The binder covers a largely nonpolar surface near the C-terminus of its target, a cobalamin-dependent protein from Streptomyces. The patch consists of a helix, the proline-containing loops on either side of it and a few residues from earlier in the chain. The binder is a 118-residue nanobody (VHH).

Target sequence: MNDSVVIAVHPDHRATEPVGPVGTPAAAAGPVVLACVPGEQHSLALEALHAGLVELGLPTRMFGAAVPTEALTAAVRRLGPKAVLLWAQTRSTADLPLARHVADTRWGVKGARGHPAVLLGGPGWAGRPVRGMLRPPGLRDALGTLSALYDPLAPVTRS

Starting nanobody sequence: QVQLQESGGGLVQAGGSLRLSCAASGTTFSENNMGWYRQAPGKERELVAGISLVGATKYADSVKSRFTISRDNAKNTVYLQMNSLKPEDTAVYYCAARHYLDSSRLYWGQGTQVTVSS

Residues are numbered sequentially along each chain, not by an antibody scheme. All structures and binding effects described here are computed, and only experiments could confirm them.

At the start, the nanobody's CDR2 lies against target A117, L134 and L149 and forms a salt bridge from K58 to target D151. CDR3 meets target L134 to P137 and the helix at T145, while framework residues Y37 and L47 cover the target's tail. Each design below modifies the best so far, called the working design, and is compared with it. Substitutions are always in the nanobody.

## Design 1: position 56

A56→S reads as a large gain in predicted affinity. The original CDR2 alanine only grazes target K82, L149 and P152, whereas serine hydrogen-bonds to the backbone of target L149. Framework Y37 also gains a hydrogen bond to the backbone of target L153. The hydroxyl probably helps by engaging a backbone group near the end of the helix while adding little bulk. This variant becomes the working design.

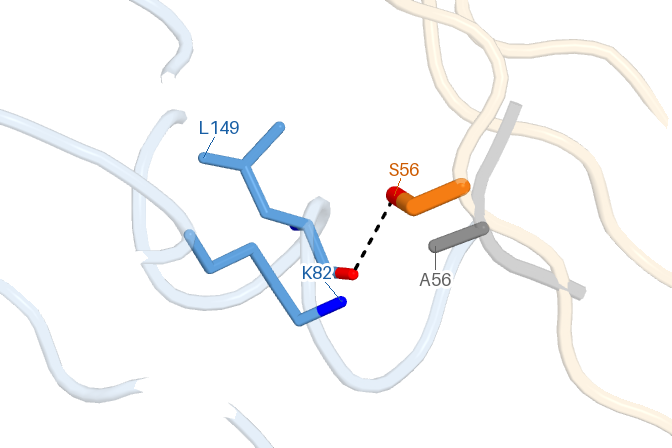
A56→S near target K82 and L149, with the old side chain in gray, the new one in orange and target residues in blue. Throughout, dashed lines are the polar contacts of just the one model drawn; only those that persist from model to model count as bonds in the text.

## Design 2: position 53

For the L53→V variant, the predicted strength of binding shrinks sharply. Leucine at this CDR2 position rests against target L134, but valine makes only glancing contact with target L134 and L149. Nanobody N33 and Y37 also lose contacts with target L153. Valine is nonpolar too, but it is shorter and branches next to the backbone, so it probably cannot fill the same space. L53 is retained.

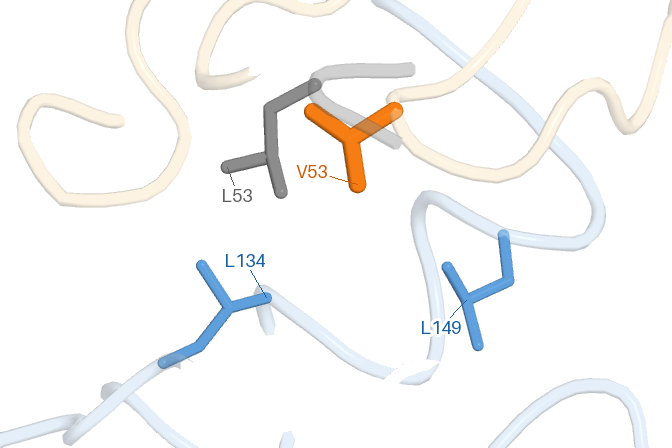
L53→V with target L134 and L149.

## Design 3: position 100

With Y100→F installed, the nanobody is expected to be an inferior binder. The CDR3 tyrosine lies against target L134 and T145 and hydrogen-bonds to the backbone of target R135. Phenylalanine lacks that bond and only brushes target P136, D141 and T145. Since the side chains differ by just a hydroxyl, that group appears to hold the ring against the surface. The working design is unchanged.

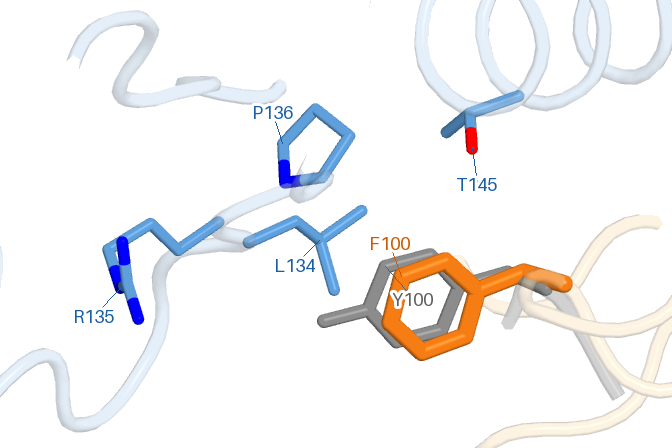
Y100→F with target L134, R135, P136 and T145.

## Design 4: positions 100 and 103

The binder with Y100→I/S103→H is predicted to be stronger than the working design. Isoleucine gives up the bond to target R135 but keeps contact with target L134 and T145, adds A148 and L149, and hydrogen-bonds to T145 through its own backbone. Farther along CDR3, S103 has no lasting contact with the target. Histidine there lies along target D141, G144 and T145 and hydrogen-bonds to the side chain and backbone of D141.

In CDR1, E31 gains contact with target L134, while N33 meets target P152 and bonds to the backbone of target A148. In CDR2, L53 loses target L134 and V54 loses target A117. A branched aliphatic group plausibly suits the nonpolar helix face, and an imidazole suits the nearby aspartate, but their contributions cannot be separated. Both substitutions are carried forward.

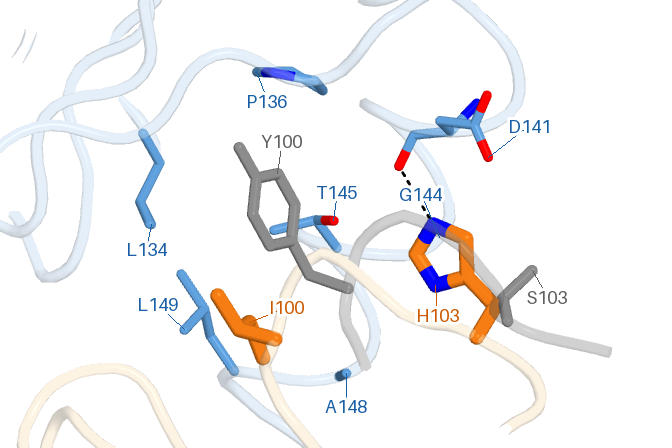
Y100→I/S103→H with target L134, P136, D141, G144, T145, A148 and L149.

## Design 5: position 104

With S104→T, predicted binding stays essentially where it is. Neither serine nor threonine at this CDR3 position makes a persistent contact with the target, so the added methyl group seems to have nothing to engage. The working design keeps S104.

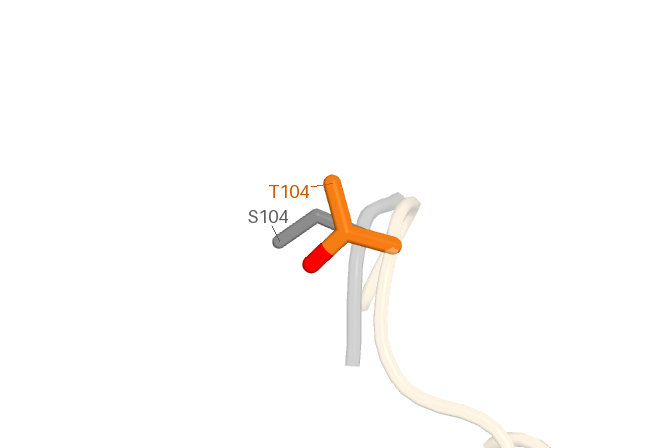
S104→T, with no target residue close enough to be drawn.

## Design 6: position 53

The net result of L53→E is much poorer predicted binding. Leucine, which now sits against target L149, gives way to a glutamate that merely skims target L134 and T145, and the nanobody settles in a different position. Nanobody E31 loses target L134, N33 exchanges its backbone partner from target A148 to P152, and Y37 replaces L47 against target L153. A carboxylate is probably a poor match for this leucine-lined surface, which offers it no compensating charge. The substitution is discarded.

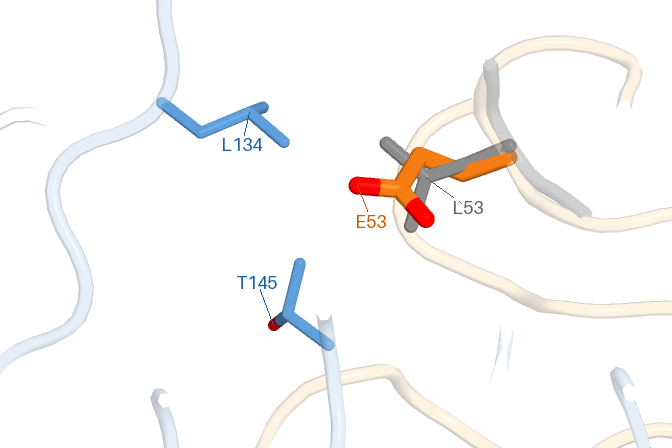
L53→E with target L134 and T145, the old binder overlaid on the new pose.

## Design 7: position 98

R98→F comes out as a large loss in predicted affinity. This CDR3 arginine is only marginally in contact with target L153 and A154, and phenylalanine has no consistent partner on the target. Elsewhere, nanobody H103 loses its hydrogen bonds to target D141 and S52 loses target P152, although L101 gains target T145. The arginine's own contacts do not explain so large an effect; it may help shape CDR3. R98 stays.

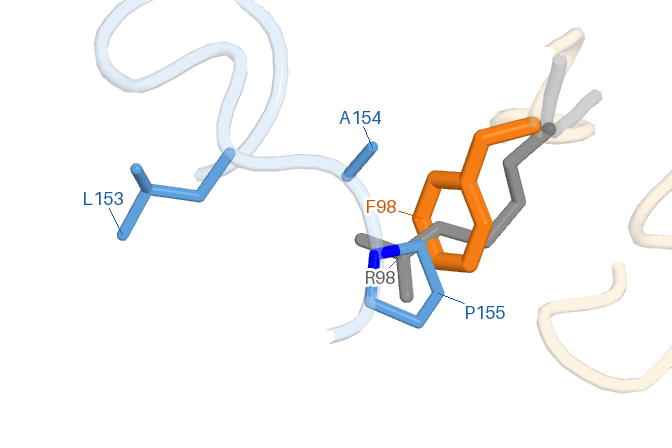
R98→F near target L153, A154 and P155.

## Design 8: position 98

For R98→N, the computed binding strength falls. Asparagine likewise forms no stable contact in place of the arginine's light touch on target L153 and A154. Nanobody H103 loses its packing and side-chain hydrogen bond with target D141, and L101 loses target R135. An aromatic and a small polar replacement thus both disturb H103, consistent with an indirect role for arginine in positioning the loop. The working design again keeps R98.

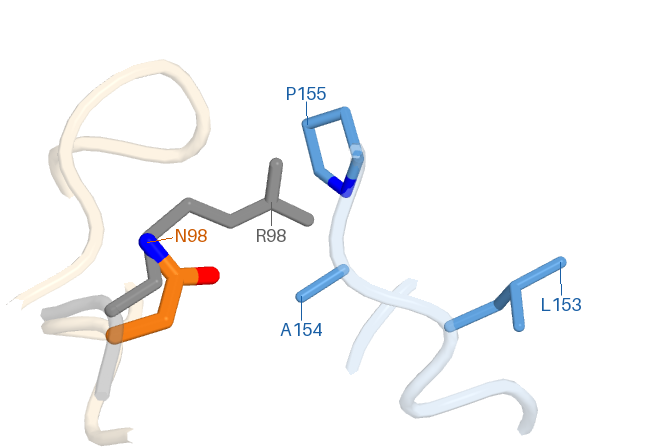
R98→N near target L153, A154 and P155.

## Design 9: position 54

Once V54→Y is in place, the nanobody is predicted to be a far inferior binder. The CDR2 valine fits against target K82 and L149. With tyrosine, no binding arrangement can be modelled reliably, so its contacts cannot be described. The ring may simply be too large for the space. V54 is retained.

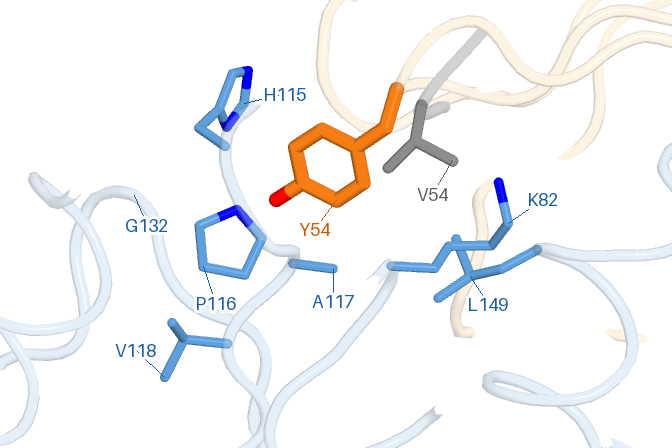
V54→Y with surrounding target residues, including K82, A117, G132 and L149.

## Design 10: positions 53 and 101

The binder carrying L53→T/L101→Y is expected to be much weaker than the working design. Threonine loses the leucine's contact with target L149 and finds no regular replacement. In CDR3, L101 lies along target L134, R135 and P136. Tyrosine instead hydrogen-bonds to the R135 backbone and covers target P136, P137 and D141. Nanobody E31, N33 and L47 lose contacts with target L134, A148 and L153, respectively, despite some gains elsewhere.

The earlier results at position 53 make threonine a plausible cause, but the effect of Y101 alone is unknown. Neither substitution is kept.

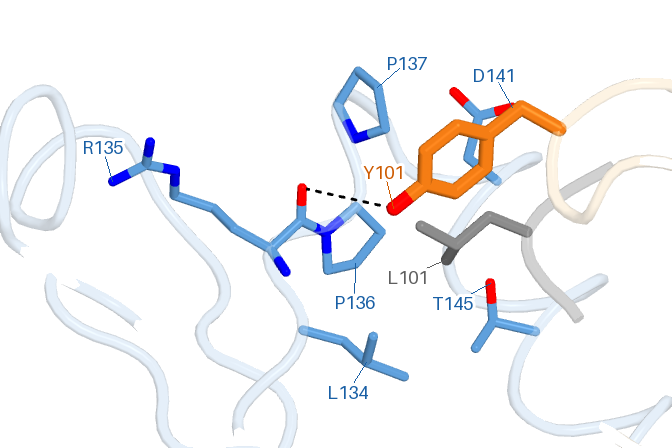
L101→Y with target L134, R135, P136, P137, D141 and T145.

## Design 11: positions 100 and 104

With I100→Y/S104→D, predicted binding goes down. The restored tyrosine touches only target T145, giving up the isoleucine's contacts with target L134, A148 and L149 and its backbone hydrogen bond. Aspartate forms a salt bridge with target R140, where serine had no partner. The nanobody moves on the surface: L53 and V54 regain target L134 and A117, but E31, N33 and L47 lose the same contacts as in the previous design.

The salt bridge apparently does not make up for the poorer fit on the helix, although neither substitution is tested alone here. I100 and S104 remain.

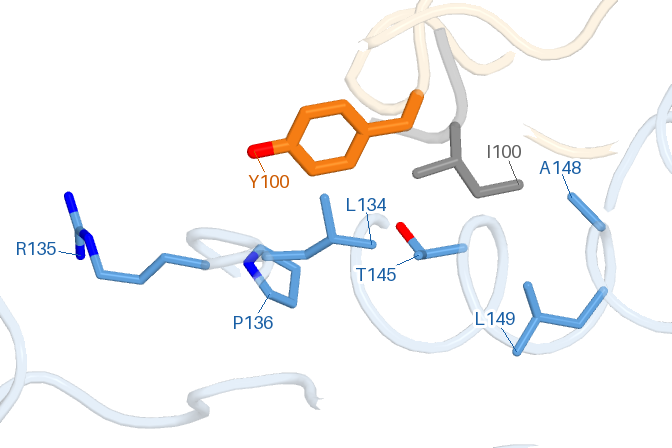
I100→Y with target L134, R135, P136, T145, A148 and L149.

## Design 12: positions 50 and 56

The overall result of G50→A/S56→P is improved predicted binding. Both positions lie in CDR2. Glycine hardly reaches target P152, whereas the alanine methyl meets target P152 and L153. Proline gives up the serine's hydrogen bond to target L149, keeps its contact with target Y150 and adds K82. Nanobody K58 loses its packing against target P152.

Closer nonpolar contact and a stiffer loop could both contribute, and the gain cannot be assigned to either substitution. The serine hydrogen bond is evidently dispensable in this combination, which becomes the working design.

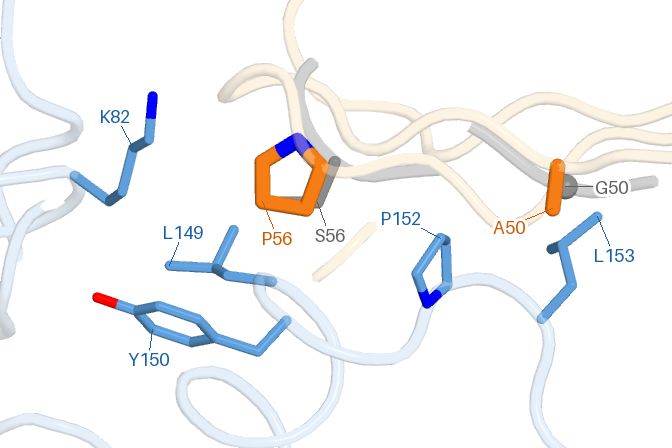
G50→A/S56→P with target K82, L149, Y150, P152 and L153.

## Design 13: position 52

The prediction for S52→D is a large loss in affinity. The CDR2 serine nestles against target L149 and P152 and hydrogen-bonds to the L149 backbone. The aspartate variant yields no dependable model of the complex. A likely explanation is that a carboxylate cannot donate a hydrogen bond as a hydroxyl does, and its charge is unfavorable beside the carbonyls at the helix end. S52 stays.

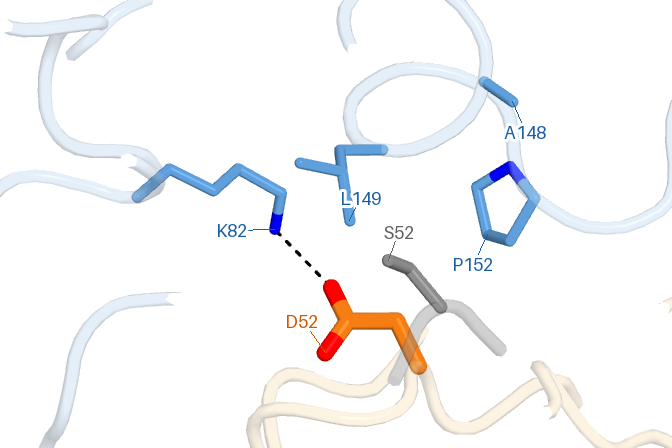
S52→D with target K82, A148, L149 and P152.

## Design 14: positions 33 and 54

For the N33→I/V54→I variant, modelled binding strength drops steeply. In CDR1, asparagine hydrogen-bonds to the backbone of target A148 and contacts target P152 and L153. Isoleucine touches A148 and P152, but its side chain cannot form that bond. I54 preserves the valine's contacts with target K82 and L149, including a backbone hydrogen bond to K82, and adds target Y150. Nanobody P56 loses target K82, and H103 loses part of its hold on target D141.

The missing asparagine bond is a plausible cause, though crowding at position 54 may also contribute. Both substitutions are discarded.

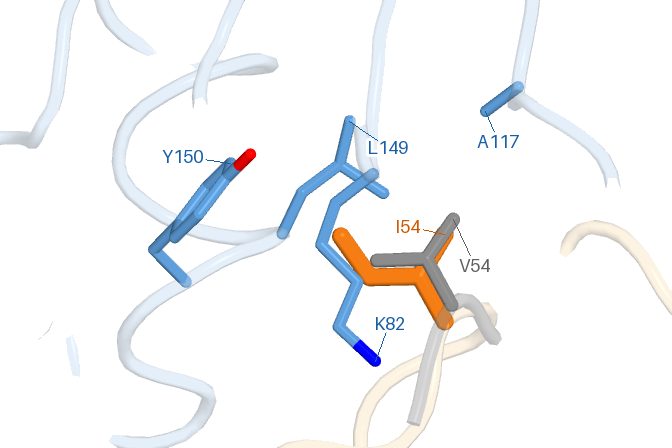
V54→I with target K82, A117, L149 and Y150.

## Design 15: position 52

With S52→A installed, the nanobody is predicted to be a much poorer binder. Alanine still lies against target L149 and P152 but lacks the hydrogen bond to the L149 backbone. Nanobody P56 loses target Y150, and new contacts from R98, L101 and L106 do not compensate. Together with the aspartate result, this suggests that position 52 needs a small hydrogen-bond donor, and that small size alone is insufficient. S52 is retained.

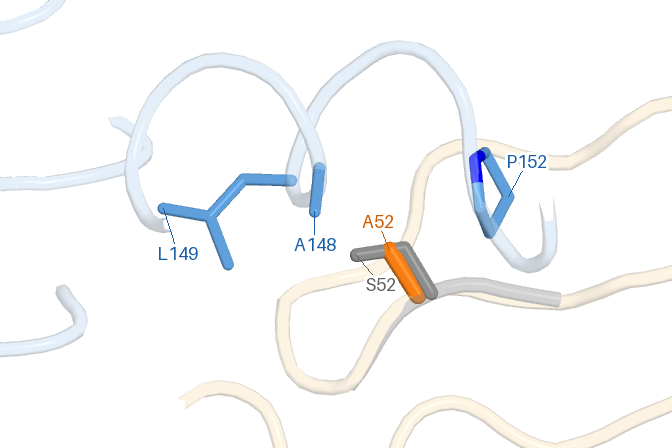
S52→A with target A148, L149 and P152.

## The resulting nanobody

Design 12 is the best overall. It differs from the start by G50→A/A56→P/Y100→I/S103→H, has a confidently modelled interface and is predicted to bind far better than the starting nanobody.

Final sequence: QVQLQESGGGLVQAGGSLRLSCAASGTTFSENNMGWYRQAPGKERELVAAISLVGPTKYADSVKSRFTISRDNAKNTVYLQMNSLKPEDTAVYYCAARHILDHSRLYWGQGTQVTVSS

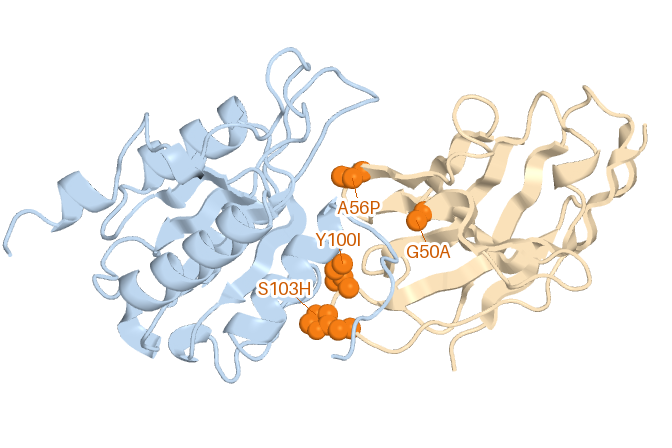
The final complex, with the target in pale blue, the nanobody in pale orange and side chains that differ from the start as orange spheres.

## What the predictions favor

The predictions favor compact nonpolar side chains on the target's helix and neighboring loops. Nanobody I100 covers target L134, T145, A148 and L149, with L101 on the preceding loop. L53 and V54 meet target L149, A50 and L47 cover target L153, and P56 fits against target K82 and Y150.

Well-placed polar groups complete the interface. The favored arrangement has a small hydroxyl at nanobody position 52 for the target L149 backbone, an amide at 33 for the target A148 backbone and a histidine at 103 for target D141. Nanobody K58 keeps its salt bridge with target D151, although it is never varied. R98 is worth preserving despite its slight direct contact, while serine and threonine are about equivalent at 104.

The predictions disfavor shorter or charged side chains at nanobody position 53, a bulky ring at 54, and loss of the hydroxyl at 52. Designs with an aromatic residue at 100 fare less well than the one pairing I100 with H103. An added salt bridge or hydrogen bond offers no predicted benefit in the designs that also disrupt the fit around target A148 and L149.